User: The target is a DUF5004 domain-containing protein from Sphingobacterium phlebotomi: MSNLYKFLNTMRTKQCLLWLCYSCILWLSACTKLDNGDYVMPITLYEKLQGTWTLTDLKQIDETAKIAGLKPDEMSLYNQFDFNTLQIVLETDDDGIPTIYQVTGNAPVLFETNGFWELENPFPMADGSAPIIQLYRDAEKSILTGKLHVVGMPGASPQMELKLTRSQAGVPYVSYLYQLTDLNLK
The starting design is a 66-residue minibinder: DSFFNFIIFMPKSKNRRYAFRILWRIVMKLEKRLKKKKKDSKNKKRYKKLMKMLFKAMLKMALKED

Co-folded model of the target and the binder:
């Protein structure tokens, strides 16, 4: 009787190993509880995007060539026109809520130069897709006039990239890439 | 200008993609010739002016949203 019982106990060591694995999993979960972080205000993309952005380059992109893998697929307009005076201003109120936008200086007529703005999603997207700036004519943000894709997000570098795409029959054929810097940031 | 308007501003806007590709190729040819004519400032000014007109035409096509 005792020998059989002892052999059954030794065969049950596999269950002890499974329990040890479960304890390791629970222990890993418990490690995340130790991070009892300070009160941190939520960071929206608005803090990064607000400001006065000075154009450093404006590229025209041939989307037909780009899709086909053909080169050259882009050309700078910056040297062809006096776009060195172009600035895009994105404002927020004291609560960080987006208010007005303004385009100053010499700019191509690709979107309305004054209005109101907001992000389609003010937080970083889980899939890593580019944020979308929605442009409105009215303060109530009910009359959409354009969209700008944030294809280069400012961070450690004070540089931002905005892309505007034109299509015909749902097929993109040209994009305009605004390369911008914030001269007021370090 | 009339050659320019005839090709670029055809009333049938269905061909904007095709017209844009034609203008782009002309600009690429002019840019190549501009690099060749480094010492001839008179022809260099003519090519730069023509390139600017072609870029203005391409920007005007891009005003129309789909």
């Amino acid at each position: 009787m005792s020998n059989l019982y002892k052999f059954l106990n030794t065969m049950r060591t596999k269950q002890c190993l499974l329990w040890l694995c479960y304890s390791c999993i629970l222990w890993l979960s418990a490690c995340t509880k130790l991070d009892n972080g300070d009160y941190v205000m939520p960071i929206t993309l608005y803090e990064k995007l607000q400001g006065t952005w000075t154009l450093t380059d404006l590229k025209q992109i041939d989307e037909t060539a780009k899709i086909a893998g053909l080169k050259p697929d882009e050309m700078s307009l910056y040297n062809q026109f006096d776009f060195n005076t172009l600035q895009i201003v994105l404002e927020t109120d004291d609560d960080g809520i987006p208010t007005i936008y303004q385009v100053t200086g010499n700019a191509p007529v690709l979107f309305e130069t004054n209005g109101f703005w907001e992000l389609e999603n003010p937080f970083p997207m889980a899939d890593g897709s580019a944020p979308i700036i929605q442009l409105y004519r009215d303060a109530e943000k009910s009359i959409l006039t354009g969209k700008l894709h944030v294809v280069g997000m400012p961070g450690a570098s004070p540089q931002m990239e905005l892309k505007l795409t034109r299509s015909q029959a749902g097929v993109p054929y040209v994009s305009y890439l605004y390369q911008l810097t914030d001269l007021n940031l370090k | 200008d009339s050659f320019f308007n005839f090709i670029i501003f055809m009333p049938k806007s269905k061909n904007r993609r095709y017209a844009f590709r034609i203008l782009w190729r002309i600009v690429m040819k002019l840019e190549k010739r501009l690099k060749k004519k480094k010492k001839d400032s008179k022809n260099k000014k003519r090519y730069k002016k023509l390139m600017k007109m072609l870029f203005k035409a391409m920007l005007k096509m891009a005003l129309k949203e789909d």
Where do they meet?

Reply: The binder's second helix lies across target strands bearing Gln60, Asp62, Met75, Gln168 and Tyr173. Its third helix reaches target Leu77, Phe81, Val109 and Tyr176, and its tail follows target Arg166 to Gly170. The structures here are models, so every effect on binding is a prediction, not a measurement.

User: What happens with the binder edits p.Arg16Lys and p.Met28Val?

Reply: Predicted binding is much weaker. In the parent sequence, Arg16 hydrogen-bonds to target Gln168 and Tyr173, while Met28 rests against target Pro72 and Met75. Both second-helix replacements are shorter and may fall short of those partners, but the variant has no reliable placement to confirm this.

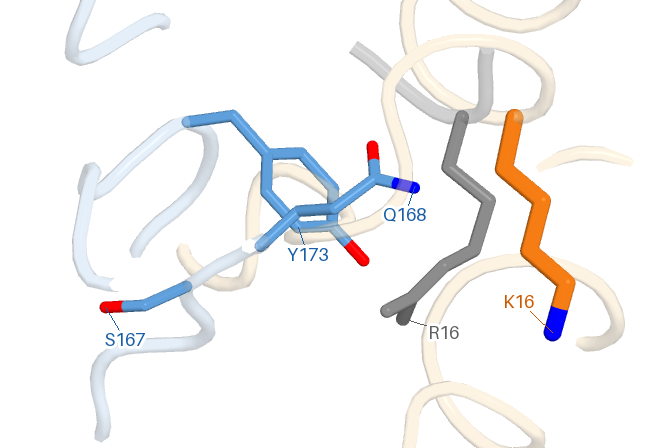
Binder p.Arg16Lys, overlaid on the parent pose near target Gln168 and Tyr173, with the old side chain gray, the new one orange and target residues blue. Here and below, any dashes link polar atoms that lie close in one sampled model; a bond that most other predictions lack is treated as absent in the text.

User: And p.Arg16Asn alone?

Reply: Computed binding goes down sharply, again without a dependable pose. This single edit suggests that arginine's reach and guanidinium group matter beside target Gln168 and Tyr173.

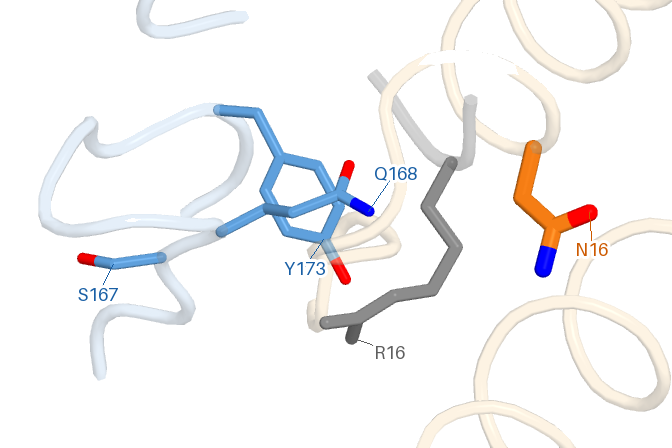
Binder p.Arg16Asn, overlaid on the parent pose near target Ser167, Gln168 and Tyr173.

User: What about p.Phe20Leu, p.Leu59Phe and p.Glu65Trp?

Reply: Predicted binding is greatly reduced, and the binder's position becomes uncertain. The parent's Phe20 lies against target Gln60, Tyr173 and Val174, Leu59 nestles among target Phe81, Pro108, Leu110 and Tyr176, and Glu65 forms a salt bridge with target Arg166. Losing a ring, crowding a hydrophobic patch or removing a charge could each be responsible.

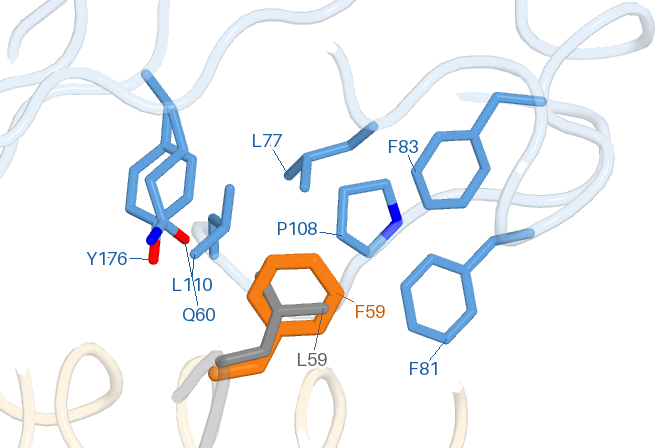
Binder p.Leu59Phe among target Phe81, Pro108, Leu110 and Tyr176.

User: How do p.Lys14Arg, p.Lys56Arg and p.Leu63Phe fare?

Reply: Predicted binding is essentially unchanged, so the parent sequence stays. The arginines repeat the lysines' contacts, at 14 a backbone hydrogen bond with target Gln168 and at 56 packing against target Phe81. Phe63 keeps target Val109, adding target Leu110 and a backbone hydrogen bond with target Arg166. Binder Met61 loses its bond with target Tyr173, perhaps offsetting those gains.

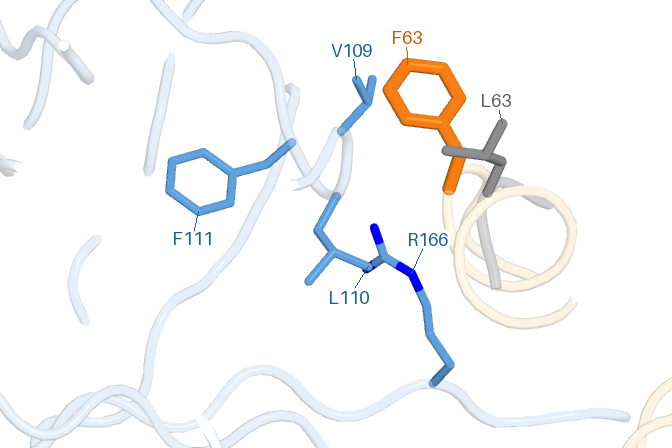
Binder p.Leu63Phe beside target Val109, Leu110 and Arg166.

User: What do p.Ser13Glu, p.Phe20Val and p.Asp66Gln do?

Reply: They make predicted binding far weaker, with no trustworthy pose. Ser13 has no stable target contact to lose, but valine is much smaller than Phe20. The parent's terminal Asp66 also hydrogen-bonds to the backbone of target Ala169 and Gly170, which neutral glutamine may do less well. The step cannot separate these effects.

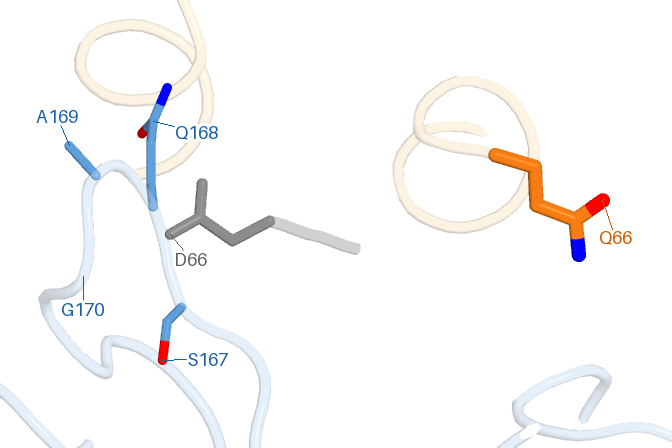
Binder p.Asp66Gln, overlaid on the parent pose near target Ser167 to Gly170.

User: And p.Lys48Gln, p.Lys52Arg and p.Phe55Ile?

Reply: Computed binding goes up, and these third-helix edits enter the parent sequence. Arg52 keeps lysine's contact with target Phe81 and adds a hydrogen bond to the backbone of target Gln80. Ile55 gives up Gln80 but still covers target Met75, Leu77 and Phe81, so this greasy patch apparently needs no aromatic partner. Position 48 has no lasting target contact either way. No one edit can take the credit.

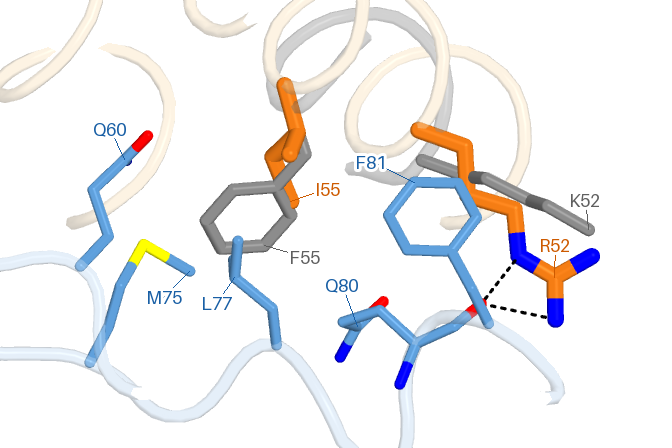
Binder p.Phe55Ile and p.Lys52Arg facing target Met75, Leu77, Gln80 and Phe81.

User: What comes of p.Ser13Ile?

Reply: Predicted binding is improved, and the edit is carried forward. This loop serine only grazes target Gln168, and isoleucine makes no persistent contact, so any benefit is probably indirect. Elsewhere, binder Arg16 gains packing against target Gln168 and Ile55 against target Gln80, while Arg52 loses its hydrogen bond.

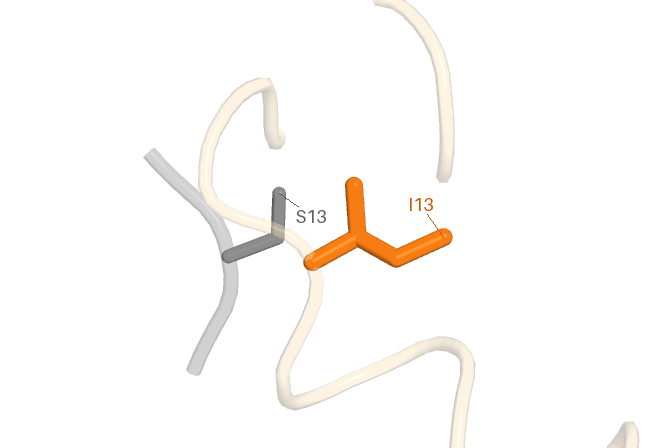
Binder p.Ser13Ile, with no target residue near enough to draw.

User: How about p.Arg17Phe with p.Phe20Trp?

Reply: Predicted binding is much reduced. Phe17 touches target Gln168 and Tyr173 but lacks arginine's backbone hydrogen bond with Gln168 and its contact with target Val171. Trp20 keeps phenylalanine's neighbors. Binder Lys14 and Arg16 also lose contacts with Gln168, and Trp24 its hydrogen bond to target Pro72, suggesting that the bulky rings unsettle the second helix.

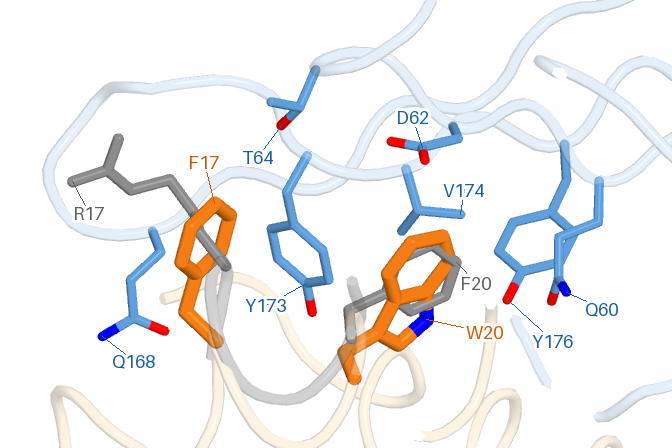
Binder p.Phe20Trp and p.Arg17Phe near target Gln60, Asp62, Gln168 and Tyr173.

User: And p.Phe20Met, p.Arg21Gly and p.Leu63Phe?

Reply: Computed binding goes down. Met20 holds target Tyr173 and Val174 but no longer reaches target Gln60 or Asp62. Gly21 gives up arginine's salt bridge with Asp62 and its packing against target Thr64, and glycine tends to destabilize helices. Phe63 again adds target Leu110, so the second-helix losses are the likelier cause.

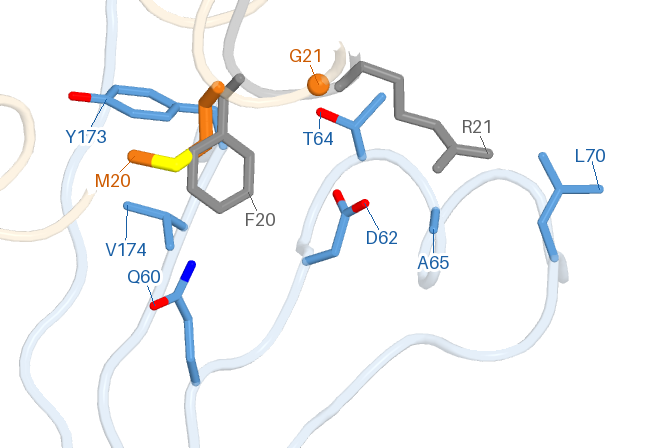
Binder p.Phe20Met and p.Arg21Gly near target Gln60, Asp62, Thr64 and Tyr173.

User: What follows from p.Arg17Gln, p.Met51His and p.Ile55Ala?

Reply: A large drop in computed binding. Gln17 preserves the bond with target Gln168 but loses target Val171. Ala55 keeps only target Phe81, letting go of Met75, Leu77 and Gln80. Binder His51 newly touches Gln80 and Leu59 picks up Leu77 and Phe81, apparently too little to make up for the shortened side chains.

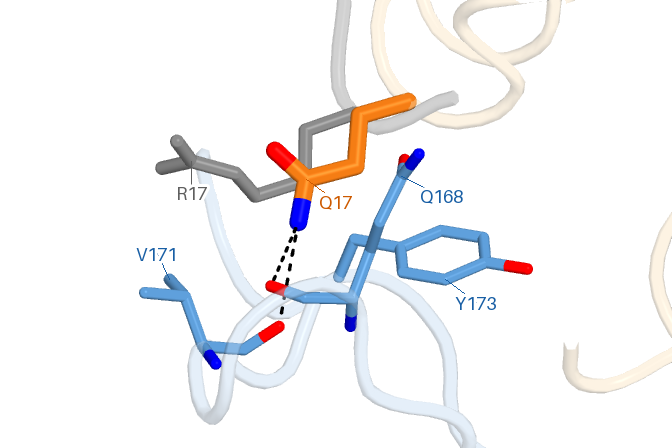
Binder p.Arg17Gln beside target Gln168, Val171 and Tyr173.

User: What does p.Lys64His do?

Reply: Predicted binding is weaker. Either residue at this tail position merely brushes target Arg166 and Tyr173. Binder Arg16 stops packing against target Gln168, but the local contacts do not explain the result.

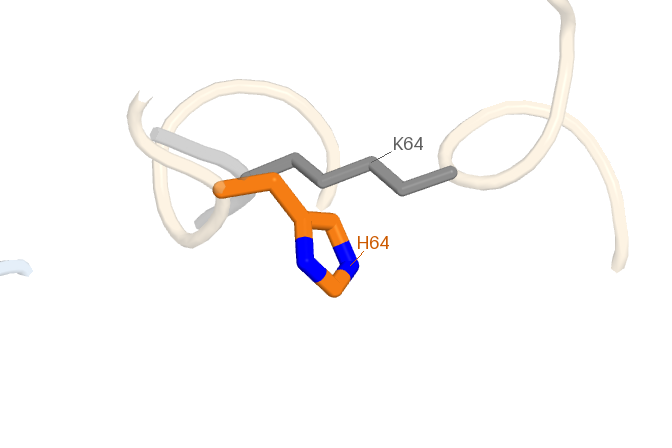
Binder p.Lys64His, with no target residue close enough to show.

User: And p.Lys14Ser, p.Phe20Leu and p.Arg52Ile?

Reply: Computed binding goes down steeply, and the model cannot place the binder reliably. In the parent, Lys14 bonds with target Gln168, Phe20 spans target Gln60, Asp62, Tyr173 and Val174, and Arg52 leans on target Phe81. Every step replacing Phe20 so far lowers predicted binding, which points to that ring, though other edits always accompany it.

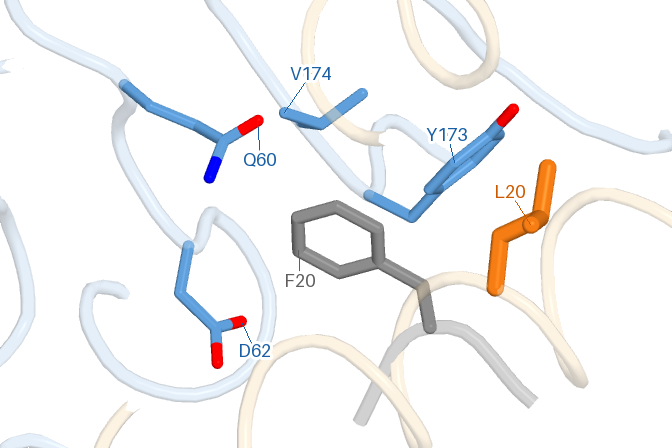
Binder p.Phe20Leu, overlaid on the parent pose near target Gln60, Asp62, Tyr173 and Val174.

User: How do p.Val27Tyr and p.Lys56Ala turn out?

Reply: Predicted binding is stronger, and both join the parent sequence. Like valine, Tyr27 meets target Met75, and its ring may cover that sulfur-containing side chain better. Ala56, a good helix former, largely gives up lysine's contact with target Phe81. Binder Trp24 gains target Ile61, while Arg52 leaves Phe81 and Leu59 leaves target Leu110. Either edit could drive the gain.

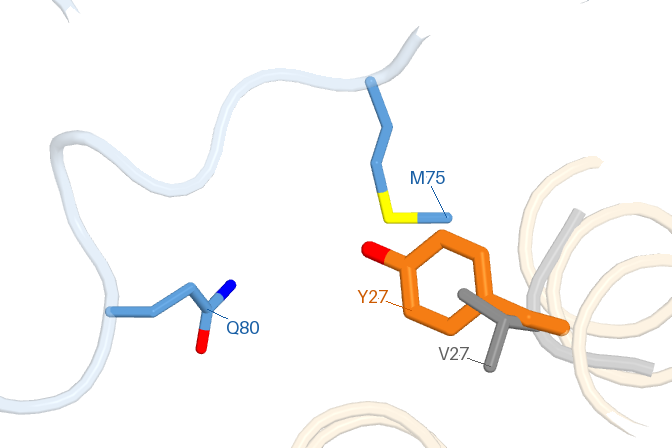
Binder p.Val27Tyr near target Met75 and Gln80.

User: What about p.Arg33Leu and p.Glu65Asp?

Reply: Predicted binding is reduced. Position 33, on the second helix, has no regular target contact before or after. Asp65 still lies against target Arg166 and adds a hydrogen bond to the backbone of target Ser167. However, binder Trp24 loses its bond to target Pro72, and Met58 leaves target Gln60. New bonds in the tail may come at the helices' expense.

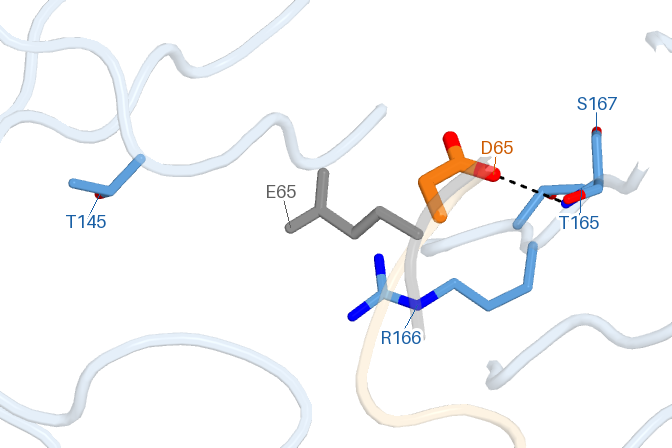
Binder p.Glu65Asp beside target Arg166 and Ser167.

User: And p.Arg16Lys by itself?

Reply: It makes predicted binding weaker. Lys16 keeps arginine's contacts with target Gln168 and Tyr173. Yet binder Arg17 stops packing against Gln168, Met58 leaves target Gln60 and Asp66 loses its bond to target Gly170, although Leu63 gains one with target Arg166. Positive charge alone seems insufficient, and arginine's broad, flat tip may seat this region better.

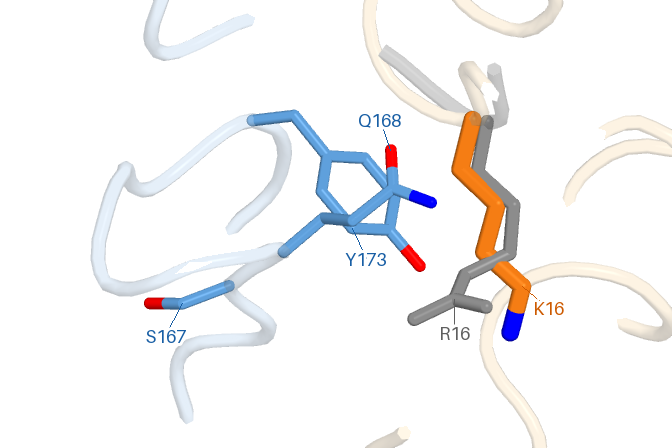
Binder p.Arg16Lys beside target Ser167, Gln168 and Tyr173.

User: Which design comes out best?

Reply: The one carrying p.Ser13Ile, p.Val27Tyr, p.Lys48Gln, p.Lys52Arg, p.Phe55Ile and p.Lys56Ala. Its predicted binding is far stronger than the starting design's, and its interface is modeled with confidence.
Its sequence is: DSFFNFIIFMPKIKNRRYAFRILWRIYMKLEKRLKKKKKDSKNKKRYQKLMRMLIAAMLKMALKED

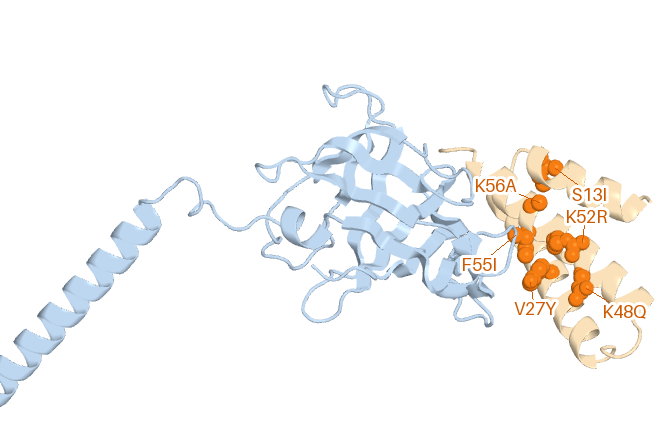
The final complex, with the target pale blue, the binder pale orange and side chains that differ from the start as orange spheres.

User: So what does this target want from a binder?

Reply: On the binder's second helix, the predictions favor Arg16 and Arg17 against target Gln168 and Tyr173, Phe20 between target Gln60 and Tyr173, and Arg21 paired with target Asp62. Tyr27 suits target Met75, alongside the retained Trp24 and Met28, though Trp24 is never varied.

On the third helix, they favor medium-sized hydrophobic side chains, with Ile55 against target Leu77 and Phe81, and Leu59 against target Phe83, Pro108 and Tyr176. Position 56 can be small. In the tail, they favor keeping Lys64, Glu65 and Asp66 along the target's Arg166 to Gly170 stretch, while the earlier loop does better with Ile13.

The predictions argue against lysine or asparagine at 16 and histidine at 64, each tested alone. Replacing Arg17 or Phe20, or cutting 21 to glycine or 55 to alanine, also looks unfavorable, though that evidence comes only from combined edits.